# Fitting a minibinder to a 2'-5' RNA ligase family protein

This site poses a problem of mixed chemistry. Prolines and leucines lie among histidines, charged side chains and exposed loop backbone, so a binder has to cover nonpolar surface without stranding polar groups away from water. The target is a 2'-5' RNA ligase family protein from Sphingomonadaceae, and the binder is a helical design of 64 residues.

Target sequence: MNDELCPIILTAQFDAKNQAWANKLRQTHFPAERNYLDAHLTLFHHLPPHHQAEIFAMCKNLCAQYAPLNAQIDRLIHLGRGVAYHVDCPALVHLRQEMAHAFHGLLTQQDQHKPRLHITIQNKVIPAEAKNLLENLQADFTPRDMTITGFAAHAYKGGPWELLKKWQFRGQIRAG

Starting design: MARKLSPFNRALYERNKANGLAKDTEEYLAFLQRVDELIAEARRTGDTEYLDYFGLSPEYFERD

Co-folded model of the target and the binder:
Amino acid sequence: MNDELCPIILTAQFDAKNQAWANKLRQTHFPAERNYLDAHLTLFHHLPPHHQAEIFAMCKNLCAQYAPLNAQIDRLIHLGRGVAYHVDCPALVHLRQEMAHAFHGLLTQQDQHKPRLHITIQNKVIPAEAKNLLENLQADFTPRDMTITGFAAHAYKGGPWELLKKWQFRGQIRAG
Amino acid sequence: MARKLSPFNRALYERNKANGLAKDTEEYLAFLQRVDELIAEARRTGDTEYLDYFGLSPEYFERD
Repeated sequence: MNDELCPIILTAQFDAKNQAWANKLRQTHFPAERNYLDAHLTLFHHLPPHHQAEIFAMCKNLCAQYAPLNAQIDRLIHLGRGVAYHVDCPALVHLRQEMAHAFHGLLTQQDQHKPRLHITIQNKVIPAEAKNLLENLQADFTPRDMTITGFAAHAYKGGPWELLKKWQFRGQIRAG
Repeated sequence: MARKLSPFNRALYERNKANGLAKDTEEYLAFLQRVDELIAEARRTGDTEYLDYFGLSPEYFERD
């Protein structure tokens, strides 16, 4: 894939304990031959690479202003052919909306919608397998606290993602 | 126009061009065409995860 045309994916980073927990679930339940990625929380899917400098400046500026955000994994989402955990974080929704406003005119169709914040642990399986996993996970589900620690940007390479840059929240403002 | 775009991406391109928001009009056009090609390829191969992201499936997005 031509690197100059690779969409930029922007994700939220979260604490290492929950990253390890979600990665283990993904390793167990995502088909191994289709599992190119660690567990992730996507904010934007197709940001234009020729605006990378502006995108990166926004990420840097927000991380300089805000402290890490309090979130909760509060329910499961049935994806039809997979399962995800829903992430409740109004502060992150607010920051994403600030970025969407700053990036107006650049957002492709998918990124113009308000996302349901989620971390996918299974996809690309038959619906019966997804339903069985959902039922099993729901039986033992309890909400989990999670900290949103920053942003990460990747280039979409047609399956695998190439890390471009990370930013950590280091500011004083409590957005939520 | 030398490149084919989906109706949505054509409207997006024309708006950004008219408003002077794109840094490089040809590079931006090529990017939008690449997004359209990725969606078309996913439809041809039946890549349901990719199509779900681009098909705006309700489970990926909040309703207003």

All structures and binding changes here are computed, not measured. Each trial mutates the template, meaning the best design so far, and its mutations carry forward only if the variant becomes the new template.

## Trial 1: L21R/R34Y/Y53E

Binder loop residue L21 grazes target H51, H104 and G105. R34 in helix 2 rests on target M1 and L5, and Y53 in helix 3 on target H45. L21R/R34Y/Y53E is predicted to benefit binding, and the variant becomes the template.

R21 forms a salt bridge with target E54, makes a backbone hydrogen bond to H51 and lies against L106. Y34 adds target P7, while E53 only brushes H118 and T120. The new charge pair plausibly helps, though no mutation is isolated.

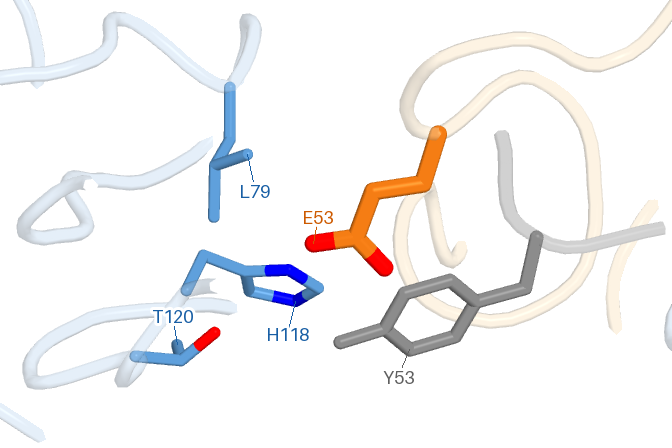
Y53E near target L79, H118 and T120, with the old side chain gray, the new one orange and target residues blue. Dashes in these pictures mark polar contacts in a single prediction; the text goes by what most predictions agree on, which may be fewer bonds.

## Trial 2: F8N/F31M

F8 in helix 1 covers target T108, Q109 and Q112, while F31 in helix 2 nestles among target P7, H46, L47, P48 and P49. Introduced into the template, F8N/F31M produces a large loss in predicted binding.

No reliable pose emerges. Losing either aromatic ring could be responsible.

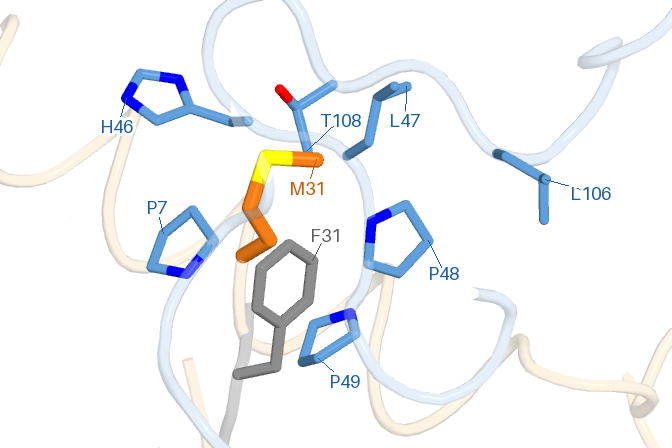
F31M overlaid on the earlier pose, with target P7, H46 to P49, L106 and T108.

## Trial 3: F31L

F31 alone changes, at the target patch formed by P7 and H46 to P49. The computed change in binding is a large decrease.

The variant cannot be placed with confidence. Leucine keeps the position hydrophobic, which suggests that the patch needs the size or flat face of a ring.

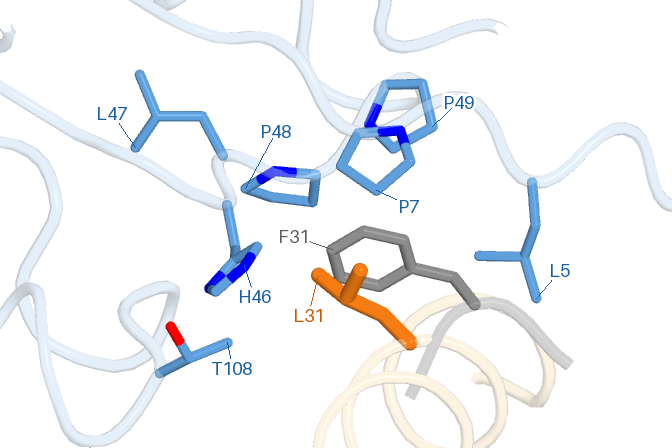
F31L beside target L5, P7, H46 to P49 and T108.

## Trial 4: F8T/L12S/A30Y

In helix 1, F8 meets target T108, Q109 and Q112, and L12 meets G105. A30 in helix 2 touches target L5. Relative to the template, F8T/L12S/A30Y is expected to harm binding.

The pose is uncertain. Small polar residues may remove useful packing, or tyrosine may crowd the space that alanine occupies.

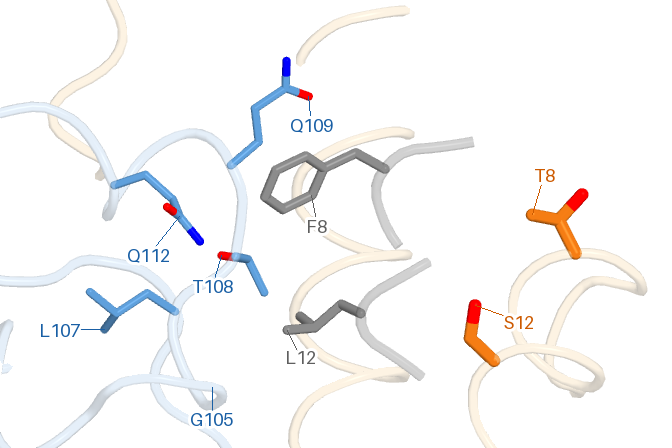
F8T/L12S overlaid on the earlier pose, with target G105, L107, T108, Q109 and Q112.

## Trial 5: F8M/E27R/F31I

F8 lies around target Q109 and F31 on the proline patch. E27 in helix 2 touches target H50, close to the like charge of target E4. Together, the mutations produce a large loss in modelled binding.

There is no dependable pose. Any benefit from reversing the charge is probably outweighed by losing the rings.

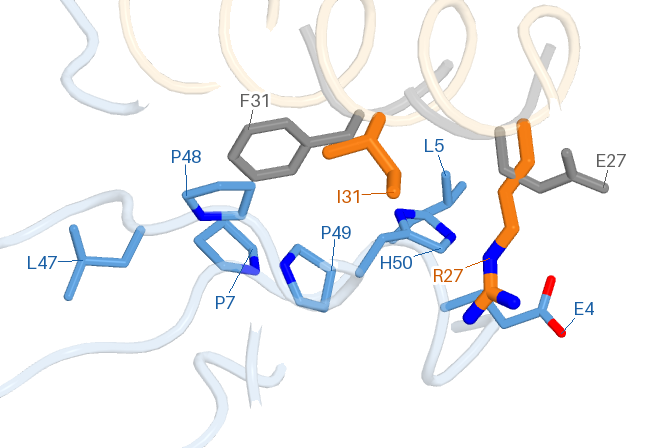
E27R/F31I overlaid on the earlier pose, with target E4, P7 and L47 to H50.

## Trial 6: E27L/F54I

E27 sits against target H50 near E4, and F54 in helix 3 has no lasting target contact. Predicted binding is essentially unchanged, so the template stays.

L27 still meets target H50, I54 reaches H45 and H46, and binder E53 gains a hydrogen bond to H40. These added contacts do not explain the flat result.

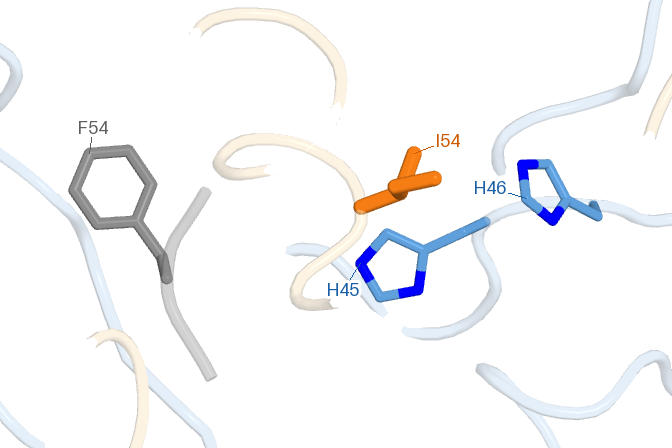
F54I beside target H45 and H46, with the old binder overlaid on the new pose.

## Trial 7: E27L/F31I/D47E

E27 touches target H50, F31 covers the proline patch, and loop residue D47 forms a salt bridge with target K124. E27L/F31I/D47E is predicted to be strongly detrimental to binding.

The new contacts are unresolved. F31I is the likeliest cause, since every replacement of that ring so far accompanies a large loss.

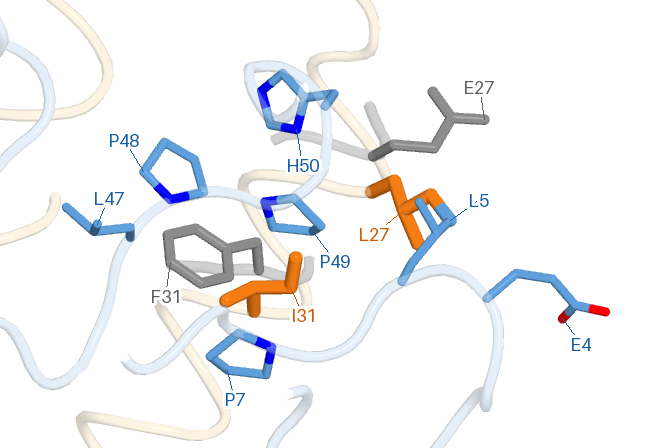
E27L/F31I near target E4, L5, P7 and L47 to H50.

## Trial 8: F31M

Methionine now replaces F31, against target P7 and H46 to P49, with no other mutation. This produces a steep loss in computed binding.

No trustworthy pose results. A flexible thioether apparently cannot substitute for the ring, and this mutation could by itself account for trial 2.

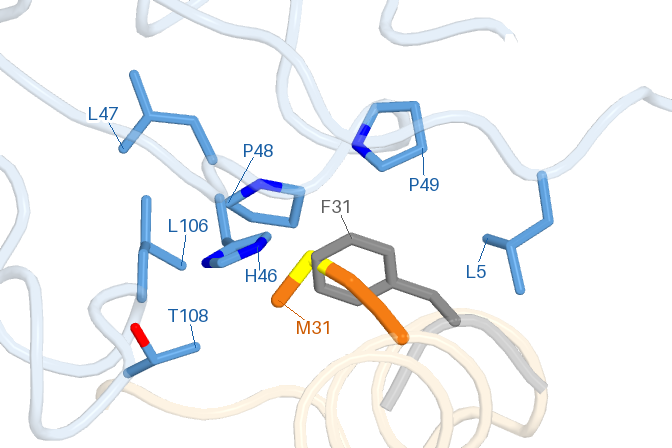
F31M beside target L5, H46 to P49, L106 and T108.

## Trial 9: L12I/V35A/L56I

L12 rests on target G105, V35 in helix 2 on target H46, and loop residue L56 on target Q110. The expected change in binding is a decrease.

Although the pose is unclear, alanine may leave a gap at target H46, and isoleucine's earlier branching may fit the leucine sites poorly.

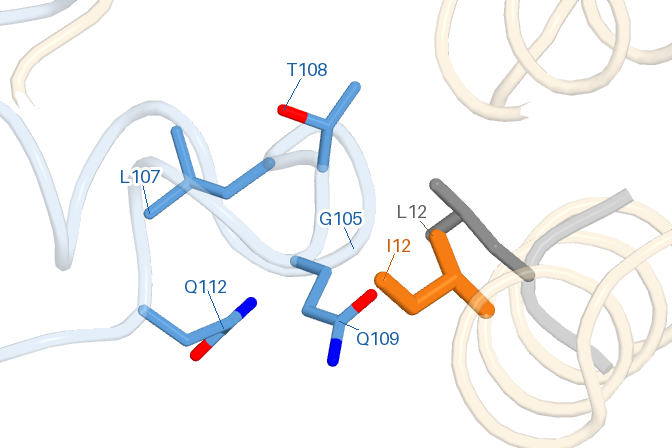
L12I near target G105, L107, T108, Q109 and Q112.

## Trial 10: L12K/L32F/V35L

L12 and V35 contact target G105 and H46 respectively, while L32 in helix 2 skims target T108. L12K/L32F/V35L is modelled as highly detrimental to binding.

The binder finds no convincing placement. Burying a lysine and crowding helix 2 with larger residues are both possible causes.

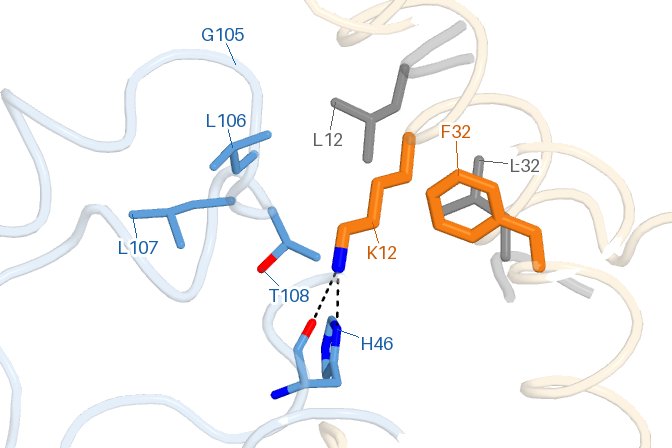
L12K/L32F near target H46 and G105 to T108.

## Trial 11: Y34V/L38M/E49D

In helix 2, Y34 covers target M1, L5 and P7, and L38 meets Y156. E49 in helix 3 grazes target N123. The mutations produce no net change in predicted binding and are not kept.

In a shifted pose, V34 retains only target L5, M38 touches P7 and Y156, and D49 pairs with R26 and rests on F30. Gains and losses may cancel.

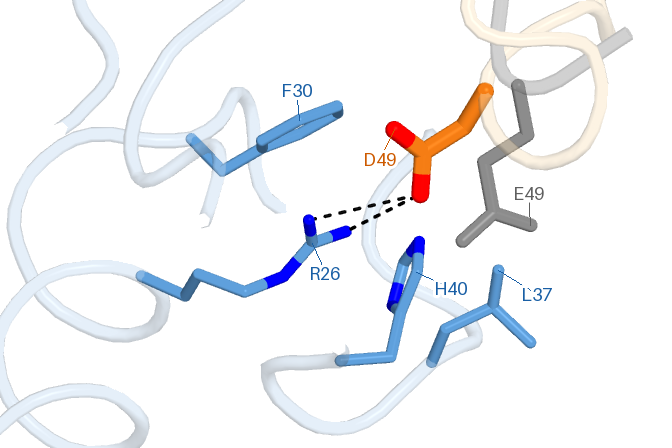
E49D near target R26, F30, L37 and H40, with the old binder overlaid on the new pose.

## Trial 12: L12V/N16L/L38Y

L12 and N16 in helix 1 both touch target G105, with N16 hydrogen bonding to its backbone. L38 lies against target Y156. Computed binding decreases.

The geometry is uncertain. Leucine's side chain cannot supply that hydrogen bond, but the smaller valine or bulkier tyrosine could matter as much.

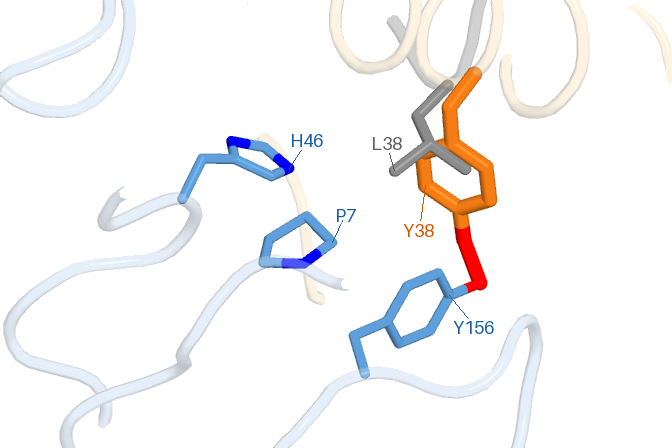
L38Y near target P7, H46 and Y156.

## Trial 13: N16S/E27G

N16 bonds to the backbone of target G105, and E27 touches target H50 near E4. N16S/E27G is expected to benefit binding, and the variant becomes the template.

Both new residues make only glancing contact. Elsewhere, binder Y28 gains packing and a hydrogen bond to the backbone of target L106, and binder E59 a backbone hydrogen bond to target R116. Smaller residues may let the binder settle better. Charge relief alone is a doubtful explanation, because E27L/F54I also removes the acid without a gain.

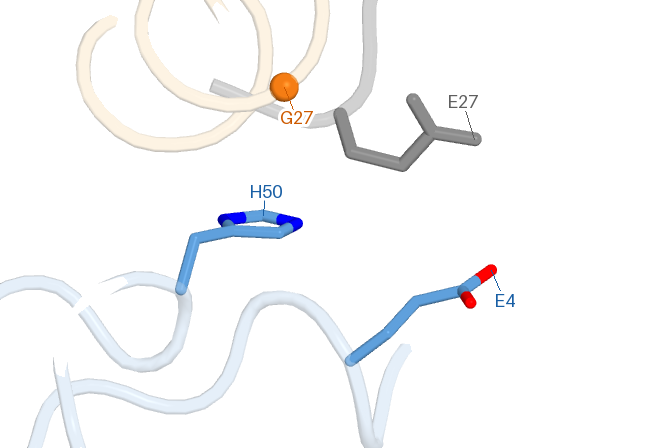
E27G beside target E4 and H50.

## Trial 14: K23S

Loop residue K23 makes light contact with target H51. Introduced into the template, K23S produces a loss in predicted binding.

S23 has no steady partner. Binder Y28 loses its hold on target L106, and R21 its packing on G105, although binder L12 and S16 gain contacts. The lysine may help indirectly by positioning its neighbours.

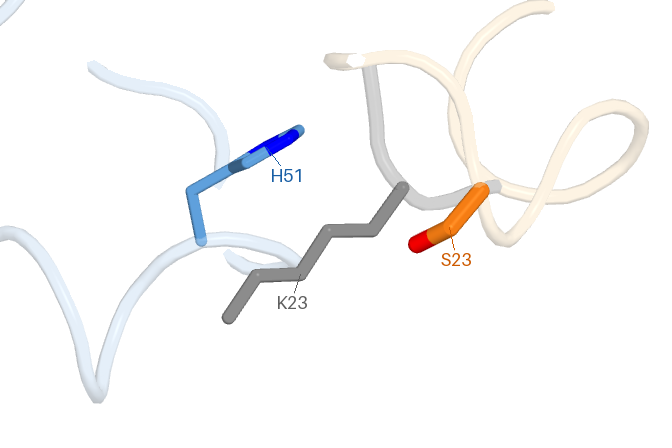
K23S beside target H51.

## Trial 15: L32S/L38V

L32 brushes target T108, and L38 spans target P7 and Y156. The modelled change in binding is a large decrease.

The pose is unresolved. Valine may be too short to span that gap, and serine may destabilize helix 2.

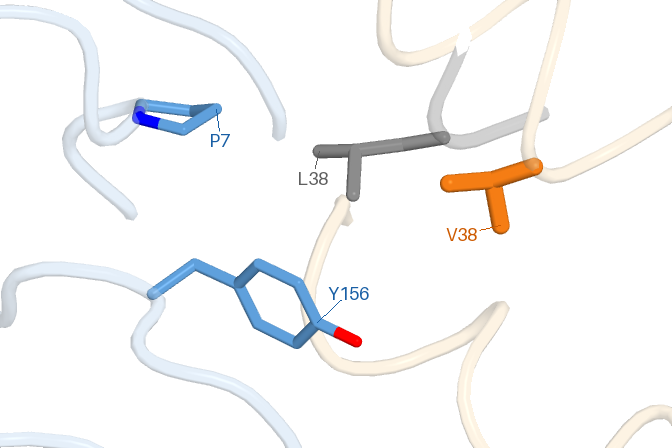
L38V overlaid on the earlier pose, with target P7 and Y156.

## Trial 16: Y34R

Binder Y34, now resting on target L5 and P7, reverts to arginine. Y34R is predicted to be beneficial for binding, and the variant becomes the template.

Binder R34 lies along target M1 and L5, and the pose shifts. Binder G46, D47 and Y50 gain contacts with target R34, Y36 and H46 respectively, while binder F54 leaves H46 and Y156. The arginine shows no salt bridge, so the benefit may come from this repositioning.

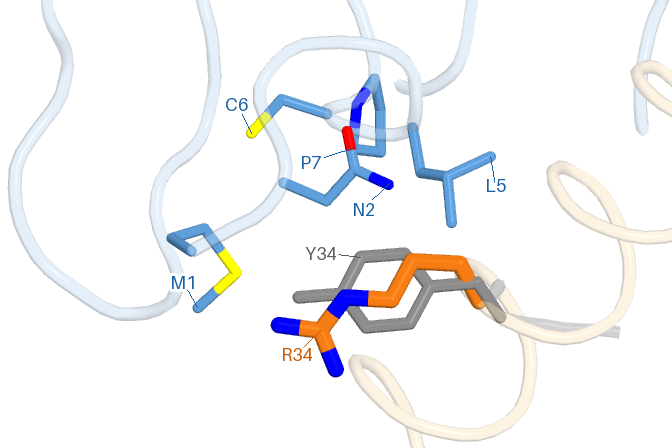
Y34R near target M1, N2, L5, C6 and P7.

## Trial 17: A22I/G27L/D52E

Loop residue A22 grazes target H51 and L106, and G27 grazes target L5 and H50. D52 in helix 3 hydrogen bonds to target H45 and H118, with a backbone bond to Q110. The mutations produce a large loss in expected binding.

The pose moves, leaving I22 just touching target H51, L27 against E4, and E52 skimming L79. Binder Y28 loses target L106. The longer acid may miss the histidines, or leucine may displace helix 2.

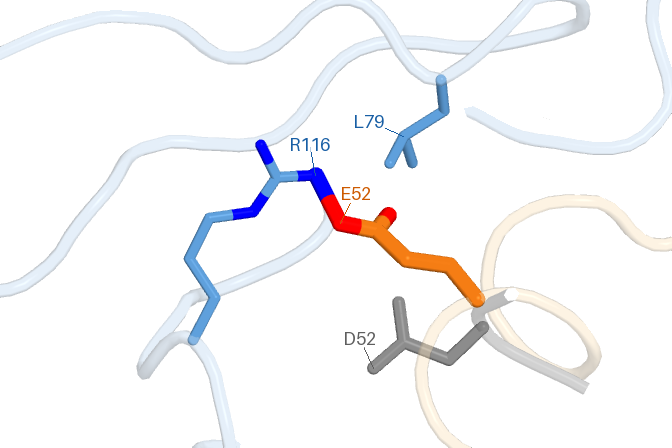
D52E near target L79 and R116, with the old binder overlaid on the new pose.

## Trial 18: L12T/F54L

L12 lightly touches target G105 to T108 and Q112, while F54 now lies against target I77, L79, R116 and H118. Predicted binding decreases sharply.

In an altered pose, T12 skims target L107 to Q109, and L54 meets H45, H46 and Q110. Binder I39, G46 and T48 lose contacts, which new hydrogen bonds from binder D52 and E53 apparently fail to offset. Neither mutation is isolated.

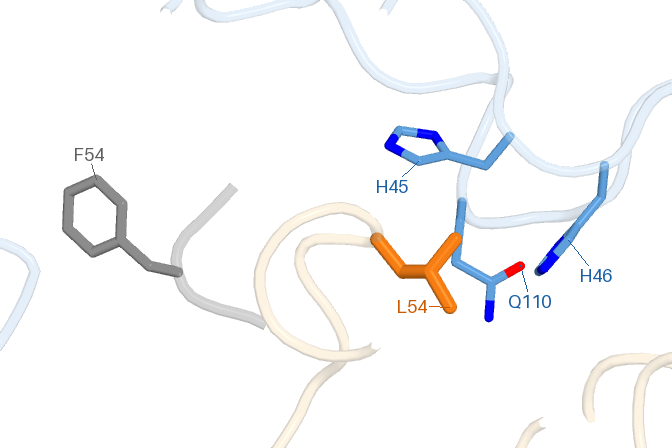
F54L near target H45, H46 and Q110, with the old binder overlaid on the new pose.

## Trial 19: A22I/T45R/F54L

A22 brushes target H51 and L106, T45 at the end of helix 2 brushes target R34, and F54 covers target I77, L79, R116 and H118. A22I/T45R/F54L is computed to benefit binding, and the variant becomes the template.

The pose shifts. R45 hydrogen bonds to target Y156 and the backbone of G158, and makes a backbone bond to target R34. Binder D47 pairs with target K124. I22 stays peripheral, and L54 again meets target H45, H46 and Q110. Both also appear in variants with large losses, so arginine's long polar reach is a plausible but unproven source of the gain.

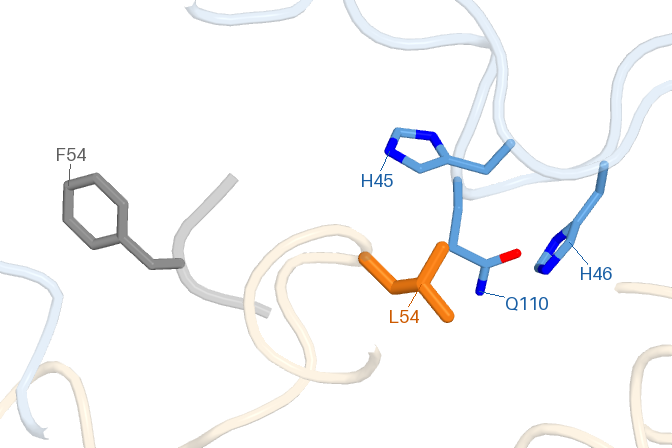
F54L beside target H45, H46 and Q110, with the old binder superposed on the new pose.

## The design with N16S/L21R/A22I/E27G/T45R/Y53E/F54L

The trial 19 variant is the best overall, with a confidently modelled interface and far better predicted binding than the start.

Final design: MARKLSPFNRALYERSKANGRIKDTEGYLAFLQRVDELIAEARRRGDTEYLDELGLSPEYFERD

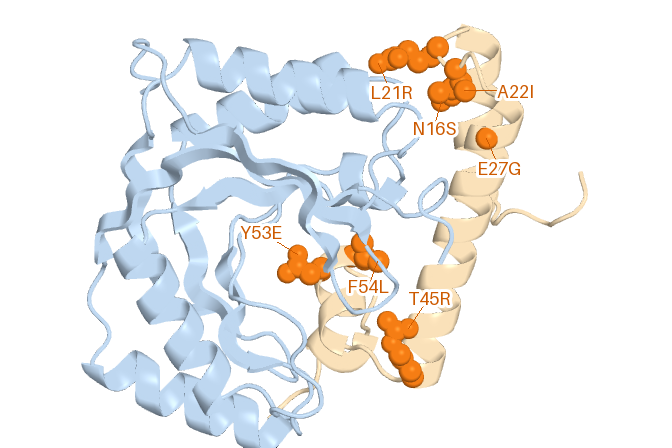
The final complex, with the target pale blue, the binder pale orange and side chains that differ from the start as orange spheres.

## What this target wants from a binder

The predictions most clearly favor phenylalanine at binder position 31, against target P7 and H46 to P49. Around it, they favor keeping Y28 on target P48 and L106, and the nonpolar V35 and L38 on target H46 and Y156. Arginine fares better than tyrosine at binder position 34.

Polar contacts complete the modelled interface, though their individual worth is untested. Binder R21 and R45 reach target E54 and Y156, and S16 bonds to the G105 backbone. The binder's acidic D47, E49 and E53 meet target K124, R26 and the H45 and H118 pair respectively.

The predictions argue against replacing F31 with leucine, methionine or probably isoleucine, and against serine at binder position 23. Changes at binder F8, L12, L32, V35 and D52 also warrant caution, although that evidence comes only from combined mutations.